Scientist: The target is the 4Fe-4S dicluster domain-containing protein from Thermoplasmata archaeon.
Target sequence: MRSVDVKVQTEKCTGCRHCFDVCPVNVFVMHIRTEFPDVIDDAEVAAKFQFRAEKSVAEHGPDCILCNACLTECEGSCITIWDDEGKTYQSVYK
Starting binder sequence: SSARALYRLALNLVRRVENMPKAESMELVRALAKLMRAVKKGISARRARRLFRRIERLYKKYVKSDHDLEILRAYRRKFDRLAEELENN

Computed backbone of the complex, before any changes:
């Protein structure tokens, strides 16, 4: 039986902290932007939102309880979840 | 901040409730609006807990699955930790 997986697409992450704030089981850890020196921030996201000084990493993805709150809170729409049956949920900012 | 996180937890708990009568939906919207205003003005932990309990009561009334209740318990645990942080600041 596979575990839940969570990924943040780093180039689309604006550092808004919404996923970190809302996750009840603390899947996400905020990292300083300088830890990602080779990442080029996505131009389409940059047209809509300001990129900040941090990026989120889903360090504890297997702890996810599939509440999906992070998917609607992510302003860069950059989070994907794969549940334990392999079904995929994509971030859509509301 | 801890106050911002409290608001986002409450908002997302409300977003999970479906098939609620309009009167009770408006009660939730009003509770969220009060929480947002309190966050902007410097919310107390006591006020935050009172508003969250109103939301929790309505959530329990309209959700039935064990999974939805597991989510509520996780949200309440994080809410409690954030409220404690608010008391200590």
């Amino acid at each position: 039986m596979r575990s839940v997986d969570v990924k943040v697409q780093t180039e689309k992450c604006t550092g808004c902290r919404h996923c970190f704030d809302v996750c009840p089981v603390n899947v996400f850890v905020m990292h300083i932007r300088t830890e990602f020196p080779d990442v080029i921030d996505d131009a389409e996201v940059a047209a809509k939102f300001q990129f900040r000084a941090e990026k989120s990493v889903a360090e504890h993805g297997p702890d996810c309880i599939l509440c999906n709150a992070c998917l609607t809170e992510c302003e860069g729409s950059c989070i994907t979840i794969w549940d334990d049956e392999g079904k995929t949920y994509q971030s859509v900012y509301k | 901040s801890s106050a911002r996180a409290l608001y986002r937890l409450a908002l997302n708990l409300v977003r999970r409730v479906e098939n609620m009568p309009k009167a009770e939906s408006m009660e939730l919207v009003r509770a969220l609006a009060k929480l947002m205003r309190a966050v902007k003005k410097g919310i107390s932990a006591r006020r935050a807990r009172r508003l969250f309990r109103r939301i929790e009561r309505l959530y329990k009334k309209y959700v039935k699955s064990d999974h939805d209740l597991e989510i509520l318990r996780a949200y309440r645990r994080k809410f409690d930790r954030l409220a404690e942080e608010l008391e200590n600041n």
Every structure and every binding outcome discussed here is computed, not measured. The first design combines p.Ala74Met, p.Tyr75Ile and p.Lys78His, all on the binder's helix 4. Ala74 packs on the target's Pro24, and Tyr75 on its Pro24 and Cys67. Lys78 hydrogen-bonds to the backbone of target Phe20, Asp21 and Cys23 and to Asn26, and packs on Cys23 and Pro24. How does it fare?

Colleague: It is predicted to weaken binding greatly, so the starting design remains the current lead. The model finds no reliable placement for the new side chains. One likely factor is Lys78: histidine is shorter and often uncharged, so it may not replace lysine's hydrogen bonds.

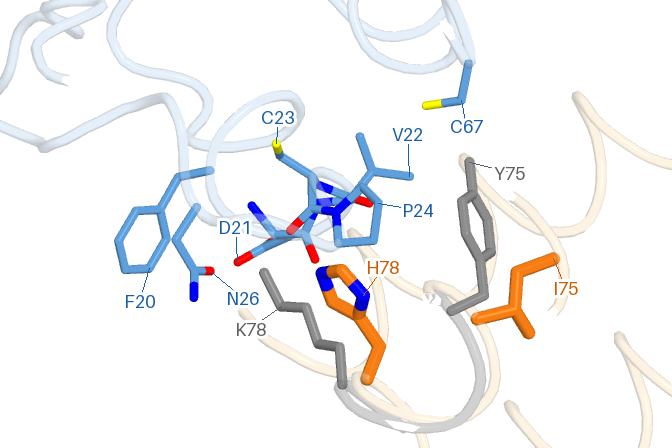
Close-up of p.Tyr75Ile and p.Lys78His laid onto the earlier design's pose, with old side chains gray, new ones orange and target residues, including Phe20, Pro24 and Asn26, blue. These views use one predicted model apiece and draw its polar contacts as dashes; the text goes by what most predictions agree on, which may be fewer bonds.

Scientist: The next design has p.Ala5Asp and p.Asn12Arg on helix 1, plus p.Tyr75Phe on helix 4. Ala5 packs on the target's Asp21. Asn12 packs on target Val22, Ala69 and Glu73 and hydrogen-bonds to Thr72 and Glu73. Tyr75 lies against target Pro24 and Cys67.

Colleague: This one heavily underperforms in silico, and the current lead stays. Its predicted pose can't be trusted, so the new contacts are unknown. Asp5 would put a negative charge near the target's Asp21, and repulsion there may contribute.

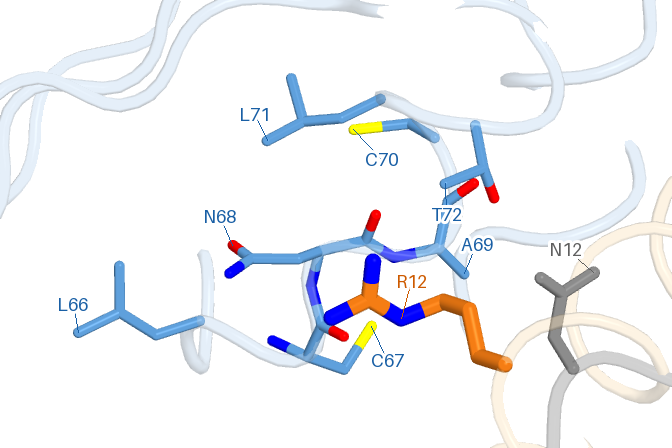
Close-up of p.Asn12Arg laid onto the earlier design's pose, near target residues Cys67, Ala69 and Thr72.

Scientist: Now p.Tyr7Trp and p.Val14Ala on helix 1, with p.Leu82Asn on helix 4. None of the three original residues has a steady contact with the target. Does the design change anything?

Colleague: It is predicted to strengthen binding, and it becomes the current lead. The new residues don't touch the target steadily either, so direct contacts don't explain the gain. Any benefit may come through the binder's own fold, and the three substitutions can't be separated.

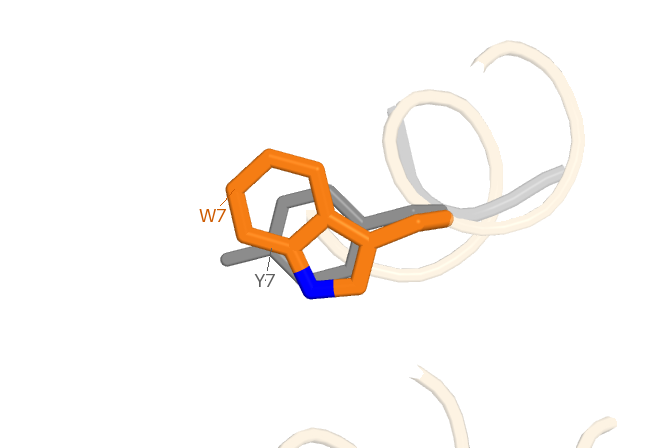
Close-up of p.Tyr7Trp, with no target residue close enough to be drawn.

Scientist: On that lead, the next design makes p.Lys41Ala on helix 2, p.Tyr62Phe on helix 3 and p.Tyr75Phe on helix 4. Lys41 and Tyr62 have no steady target contact; Tyr75 still packs on the target's Pro24 and Cys67.

Colleague: Predicted binding is about the same, and the current lead is kept. Phe75 packs on the same target residues, while positions 41 and 62 stay clear of the target. Phenylalanine keeps the aromatic ring, which probably matters more here than tyrosine's hydroxyl.

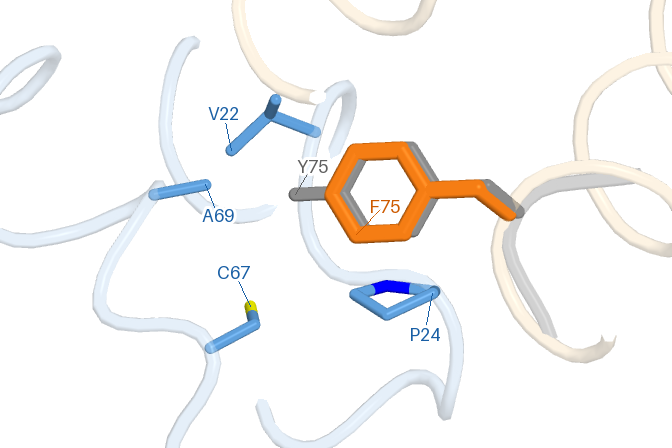
Close-up of p.Tyr75Phe, with target residues Val22, Pro24, Cys67 and Ala69.

Scientist: Next come p.Asn12Phe on helix 1 and p.His67Phe and p.Glu70Arg on helix 4. In the lead, Asn12 packs on target Val22, Ala69 and Glu73 and hydrogen-bonds to Glu73. His67 hydrogen-bonds to the backbone of target Ile65, which Glu70 only grazes.

Colleague: The design is predicted to diminish binding severely, leaving the current lead in place. No dependable pose emerges. Phenylalanine's side chain cannot hydrogen-bond as asparagine's and histidine's do, which may be part of the cost.

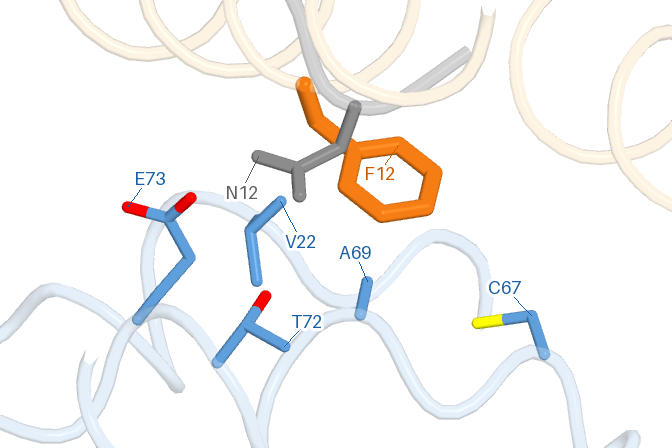
Close-up of p.Asn12Phe, with target residues Val22, Ala69, Thr72 and Glu73.

Scientist: What about p.Arg8Asn and p.Leu11Phe on helix 1 with p.Lys78Met on helix 4? Arg8 hydrogen-bonds to and packs on the target's His18 and forms a salt bridge with its Glu73, which Leu11 just brushes. Lys78 hydrogen-bonds to the backbone of target Phe20 and Cys23 and to Asn26, packing on Cys23 and Pro24.

Colleague: By a wide margin, it underperforms in silico, and the lead doesn't change. The replacements have no trustworthy placement. Both Arg8 and Lys78 lose their positive charge, a plausible reason for the drop, though the three substitutions arrive together.

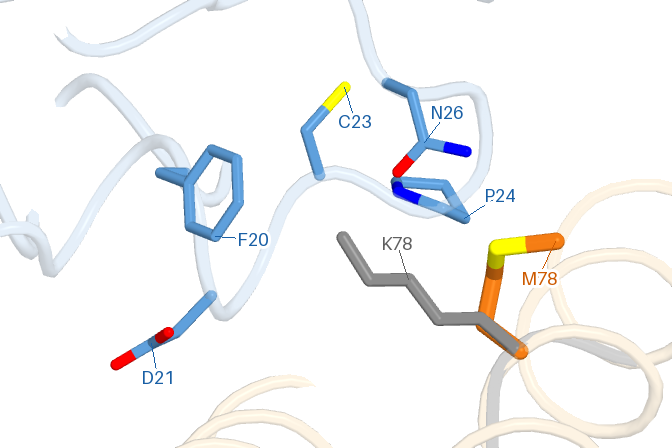
Close-up of p.Lys78Met laid onto the earlier design's pose, near target residues Phe20, Asp21, Cys23, Pro24 and Asn26.

Scientist: The following design pairs p.Leu11Tyr on helix 1 with p.Ala74Tyr and p.Tyr75Met on helix 4. Leu11 is at the fringe of target Glu73, Ala74 packs on target Pro24, and Tyr75 covers Pro24 and Cys67.

Colleague: Binding is predicted to weaken greatly, and the current lead stands. The model can't settle the pose. Tyrosine is far larger than alanine, so crowding at position 74 is one possible cause.

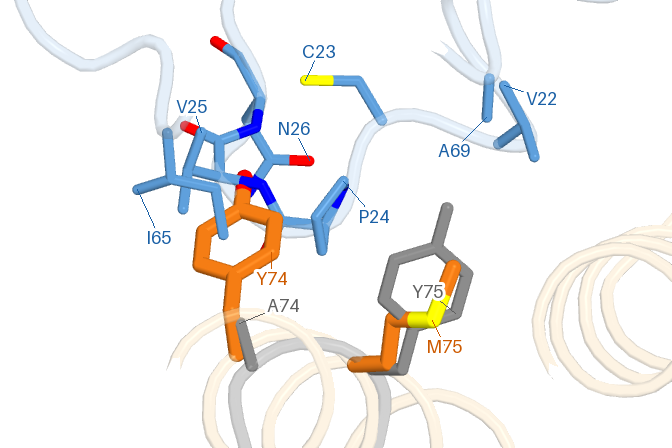
Close-up of p.Ala74Tyr and p.Tyr75Met laid onto the earlier design's pose, near target residues Val22, Pro24 and Ile65.

Scientist: Then p.Ala5Leu and p.Arg16Lys on helix 1, and p.Glu70Leu on helix 4. Ala5 packs on target Asp21, Arg16 hydrogen-bonds to the backbone of target Cys67, and Glu70 sits at the edge of Ile65.

Colleague: The design is predicted to weaken binding, and it isn't carried forward. Leu5 still packs on Asp21 and Leu70 now packs on Ile65, but Lys16 has only a marginal contact with Cys67. Elsewhere, Asn12 loses its packing on Val22 and Lys78 its bond to the Phe20 backbone. Those lost polar contacts may outweigh the added greasy one.

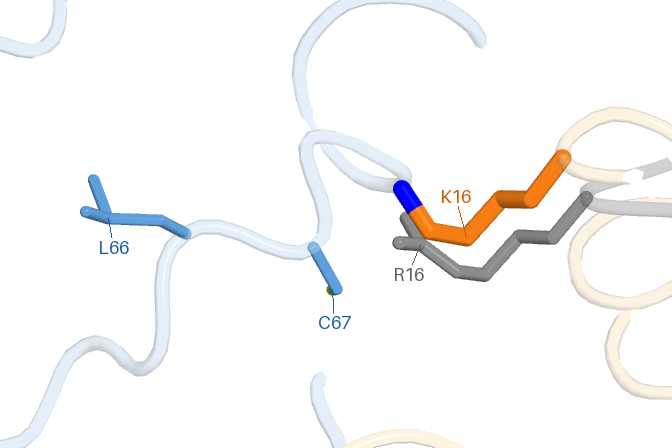
Close-up of p.Arg16Lys, with target residues Leu66 and Cys67.

Scientist: Another design has p.Asn12Tyr on helix 1 with p.His67Tyr and p.Lys78Glu on helix 4. Asn12 packs on target Val22, Ala69 and Glu73 and bonds to Glu73; His67 bonds to the Ile65 backbone. Lys78 bonds to the Phe20 and Cys23 backbone and to Asn26, and packs on Cys23 and Pro24.

Colleague: It is predicted to diminish binding drastically, so the lead is unchanged. The new contacts can't be read with confidence. Glu78 reverses lysine's charge close to the target's Asp21, which likely hurts.

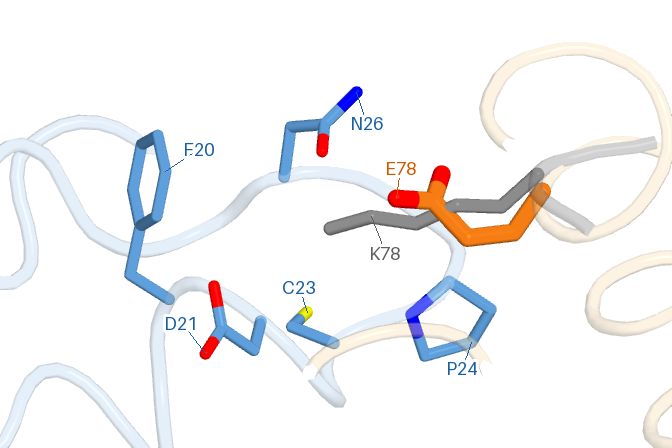
Close-up of p.Lys78Glu laid onto the earlier design's pose, near target residues Phe20, Asp21, Cys23, Pro24 and Asn26.

Scientist: And p.Leu9Met on helix 1, with p.Tyr75Asn and p.Lys78Ala on helix 4? Leu9 packs on target Val22, Tyr75 on Pro24 and Cys67. Lys78 has the same bonds and packing as before.

Colleague: This design falls far behind the current lead in silico, and the lead remains. Here the contacts are visible: Met9 reaches Val22 and Pro24, Asn75 keeps only Pro24, and Ala78 merely packs on Pro24. Arg8 gains packing on Asp21 and Val22, but Asn12 loses Glu73. The missing Lys78 hydrogen bonds are a likely contributor.

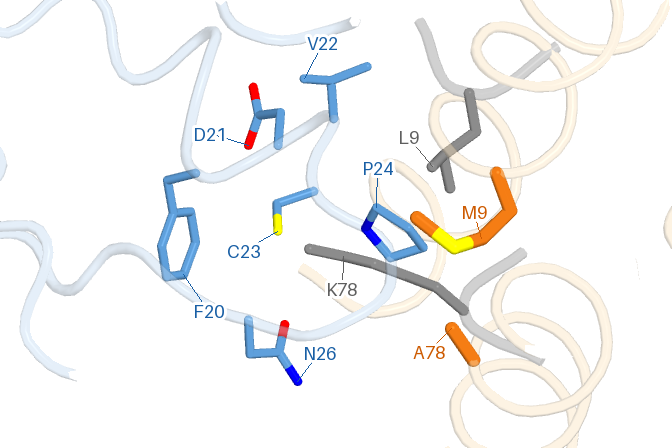
Close-up of p.Leu9Met and p.Lys78Ala, with target residues Asp21, Val22, Pro24 and Asn26.

Scientist: Next, p.Arg8Gln on helix 1 joins p.Ile71Leu and p.Tyr75Phe on helix 4. Arg8 engages target His18 and salt-bridges Glu73. Ile71 packs on target Ile65 and Cys67, and Tyr75 on Pro24 and Cys67.

Colleague: Predicted binding weakens greatly; the current lead holds. No pose is clear enough to interpret. Glutamine has no charge to pair with Glu73, which may explain some of the loss.

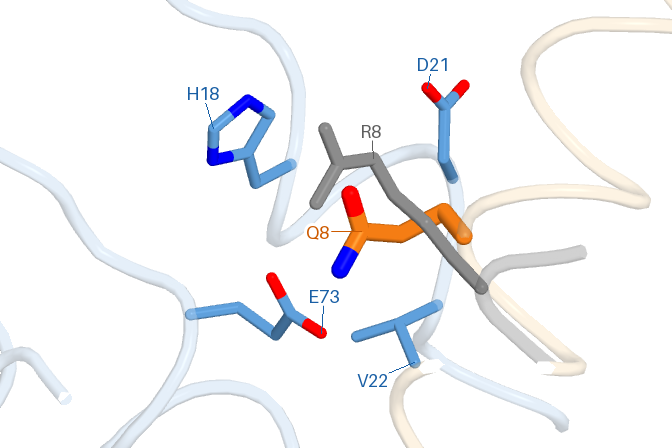
Close-up of p.Arg8Gln laid onto the earlier design's pose, near target residues His18, Asp21, Val22 and Glu73.

Scientist: Now p.Ala5Lys and p.Arg16Lys on helix 1 with p.Ile71Leu on helix 4. Ala5 packs on target Asp21, Arg16 bonds to the Cys67 backbone, and Ile71 packs on Ile65 and Cys67.

Colleague: It underperforms in silico by a large margin, and the lead stays put. The pose is unreliable. Arg16 stays positive and Ile71 stays greasy, so the known contacts don't explain so large a loss.

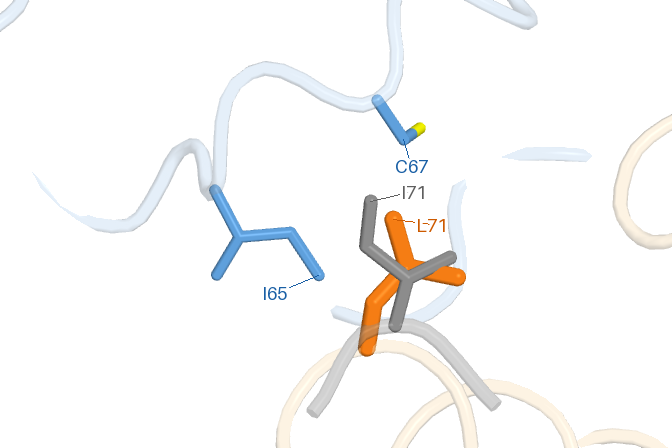
Close-up of p.Ile71Leu, with target residues Ile65 and Cys67.

Scientist: Consider p.Arg8Tyr and p.Leu9His on helix 1, plus p.Tyr75Phe on helix 4. Arg8 holds target His18 and salt-bridges Glu73, Leu9 packs on Val22, and Tyr75 covers Pro24 and Cys67.

Colleague: The design is predicted to weaken binding greatly, and it is set aside. Tyr8 still bonds to His18 and packs on His18, Asp21, Val22 and Glu73; His9 and Phe75 keep their predecessors' packing. Ala5 loses Asp21, Asn12 its packing on Glu73, and Lys78 the Phe20 backbone. Tyrosine can't supply arginine's charge to Glu73, a probable part of the problem.

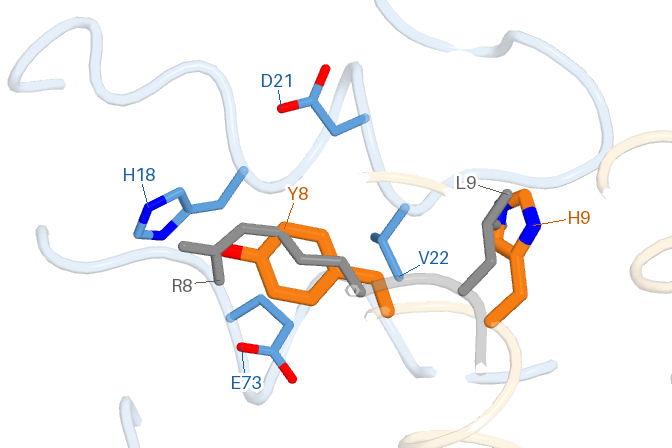
Close-up of p.Arg8Tyr and p.Leu9His, with target residues His18, Asp21, Val22 and Glu73.

Scientist: What follows from p.Ala5Val and p.Arg15Lys on helix 1, with p.Glu70Lys on helix 4? Ala5 packs on target Asp21, Arg15 salt-bridges Glu73, and Glu70 lightly meets Ile65.

Colleague: There is no real change in predicted binding, and the current lead is retained. Val5 still packs on Asp21, Lys15 has only a faint contact with Thr72, and Lys70 remains peripheral to Ile65. Lys78 also stops packing on Cys23. The Arg15 salt bridge may add little, unless another substitution compensates for it.

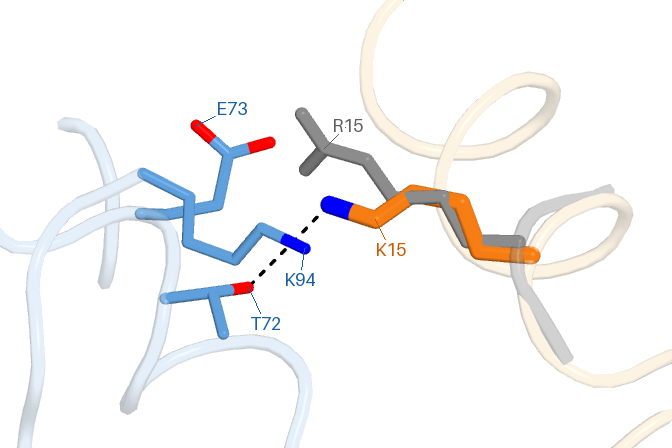
Close-up of p.Arg15Lys, with target residues Thr72, Glu73 and Lys94.

Scientist: The next design brings p.Asn12Arg and p.Arg16Glu on helix 1 together with p.Tyr75Phe on helix 4. Asn12 packs on target Val22, Ala69 and Glu73 and bonds to Glu73; Arg16 bonds to the Cys67 backbone; Tyr75 packs on Pro24 and Cys67.

Colleague: It outperforms the lead in silico and becomes the current lead. The pose shifts. Arg12 and Glu16 have no steady target contact, while Phe75 keeps its packing. Ala5 and Arg8 let go of Asp21 and His18, and helix 2 moves in: Val29 packs on Ala69, Arg30 on Lys94 and Ala33 on Val22. The new helix 2 surface may account for the gain, but no single substitution can be credited.

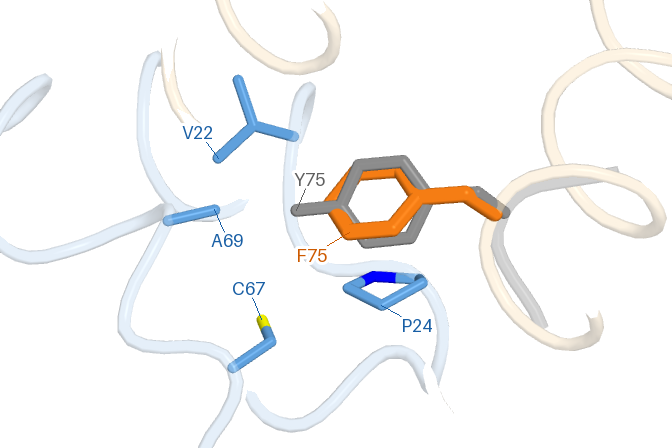
Close-up of p.Tyr75Phe, with target residues Val22, Pro24, Cys67 and Ala69.

Scientist: With that pose, p.Lys34His and p.Arg37Asn fall on helix 2 and p.Lys78His on helix 4. Lys34 packs on and salt-bridges target Glu73 and bonds to the Lys94 backbone. Arg37 bonds to His18, salt-bridges Glu73 and packs on both and on Val22. Lys78 bonds to the backbone of Phe20, Asp21 and Cys23 and to Asn26, and packs on Pro24.

Colleague: Binding is predicted to diminish severely, and the current lead survives. The model offers no firm placement. Weakening the positive charge around Glu73 is a likely cost.

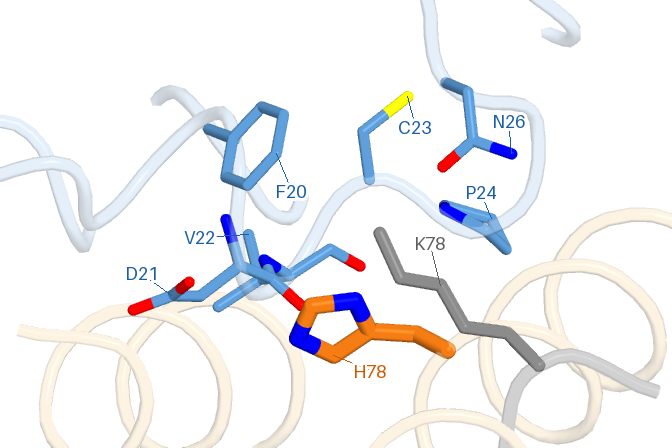
Close-up of p.Lys78His laid onto the earlier design's pose, near target residues Phe20, Asp21, Pro24 and Asn26.

Scientist: Then p.Val29Ala on helix 2, with p.Ile71Ser and p.Phe75Met on helix 4. Val29 packs on target Ala69, Ile71 on Ile65 and Cys67, and Phe75 on Pro24 and Cys67.

Colleague: Far weaker binding is predicted, so the lead is kept. The pose is too uncertain to show what replaces the old packing. Serine is small and polar where Ile71 was greasy, which may loosen this patch.

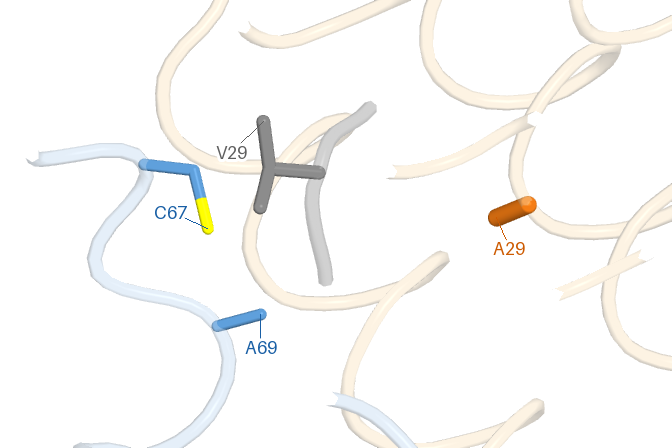
Close-up of p.Val29Ala laid onto the earlier design's pose, near target residues Cys67 and Ala69.

Scientist: How about p.Ala33Leu and p.Arg37Tyr on helix 2 and p.Lys78Leu on helix 4? Ala33 packs on target Val22 and Glu73. Arg37 engages His18, Val22 and Glu73, and Lys78 keeps its bonds to the Phe20, Asp21 and Cys23 backbone and to Asn26.

Colleague: The design underperforms severely in silico, and the current lead stays. Its contacts can't be resolved. Arg37 and Lys78 both give up a positive charge beside an acidic stretch of the target, a reasonable partial explanation.

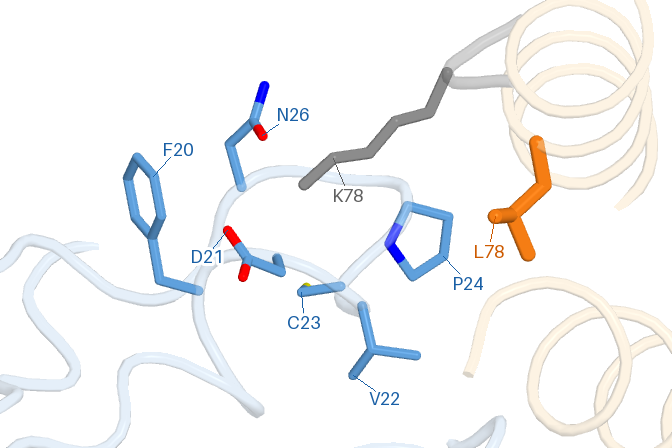
Close-up of p.Lys78Leu, with target residues Phe20, Asp21, Pro24 and Asn26.

Scientist: This design has p.Lys34Arg on helix 2, p.Arg46Lys on helix 3 and p.Asn82Asp on helix 4. Lys34 packs on and salt-bridges target Glu73 and bonds to the Lys94 backbone. Arg46 and Asn82 have no steady target contact.

Colleague: Predicted binding holds level, and the current lead is not replaced. Arg34 keeps Glu73 but loses the Lys94 backbone. Lys46 stays away from the target, and Asp82 only skims Asp21. Lys78 gains packing on Val22 but loses its Phe20 and Cys23 backbone bonds, and Arg30 leaves Lys94. Keeping a positive charge at 34 probably helps offset those losses.

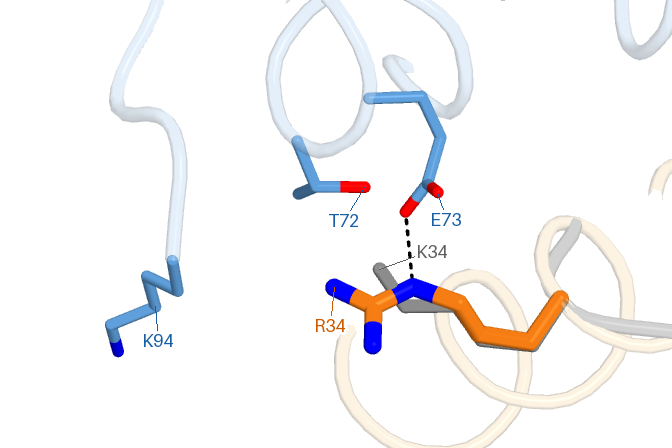
Close-up of p.Lys34Arg, with target residues Thr72, Glu73 and Lys94.

Scientist: Which design is best overall?

Colleague: The one that brings in p.Asn12Arg, p.Arg16Glu and p.Tyr75Phe, on top of p.Tyr7Trp, p.Val14Ala and p.Leu82Asn. It is predicted to bind far more strongly than the start.
Final binder sequence: SSARALWRLALRLAREVENMPKAESMELVRALAKLMRAVKKGISARRARRLFRRIERLYKKYVKSDHDLEILRAFRRKFDRNAEELENN

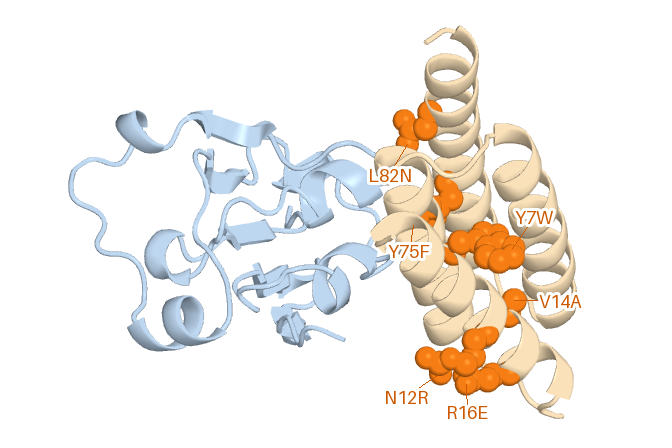
The whole final complex, with the target pale blue, the binder pale orange and the side chains that differ from the start shown as orange spheres.

Scientist: So what does this target want from a binder?

Colleague: The predictions favor two helices, 2 and 4, sharing the work. On helix 4, position 78 wants lysine, reaching the backbone of target Phe20, Asp21 and Cys23 and the Asn26 side: histidine, methionine, glutamate, alanine and leucine all appear in much weaker designs, though always in company. Position 75 wants an aromatic ring against Pro24 and Cys67. Phenylalanine is tolerated, while isoleucine, methionine and asparagine occur only in poor designs.

Position 71 seems best left as isoleucine, since designs with leucine or serine do badly. Keep Ala74 small against Pro24, and keep His67 for the Ile65 backbone; the evidence on both is again from combined substitutions.

On helix 2, positive side chains at 34 and 37 suit target Glu73. Arginine can stand in for Lys34, whereas designs that remove the charge at Arg37 fare much worse. Val29 and Ala33 supply modest packing on Ala69 and Val22, and changing them is a risk not yet isolated.

Helix 1 depends on context. p.Asn12Arg appears in one much weaker design and in the best one, so its neighbors and the pose matter. Above all, avoid stripping positive charge near Glu73 and Asp21, or putting polar or poorly fitting side chains against Pro24, Ile65 and Cys67.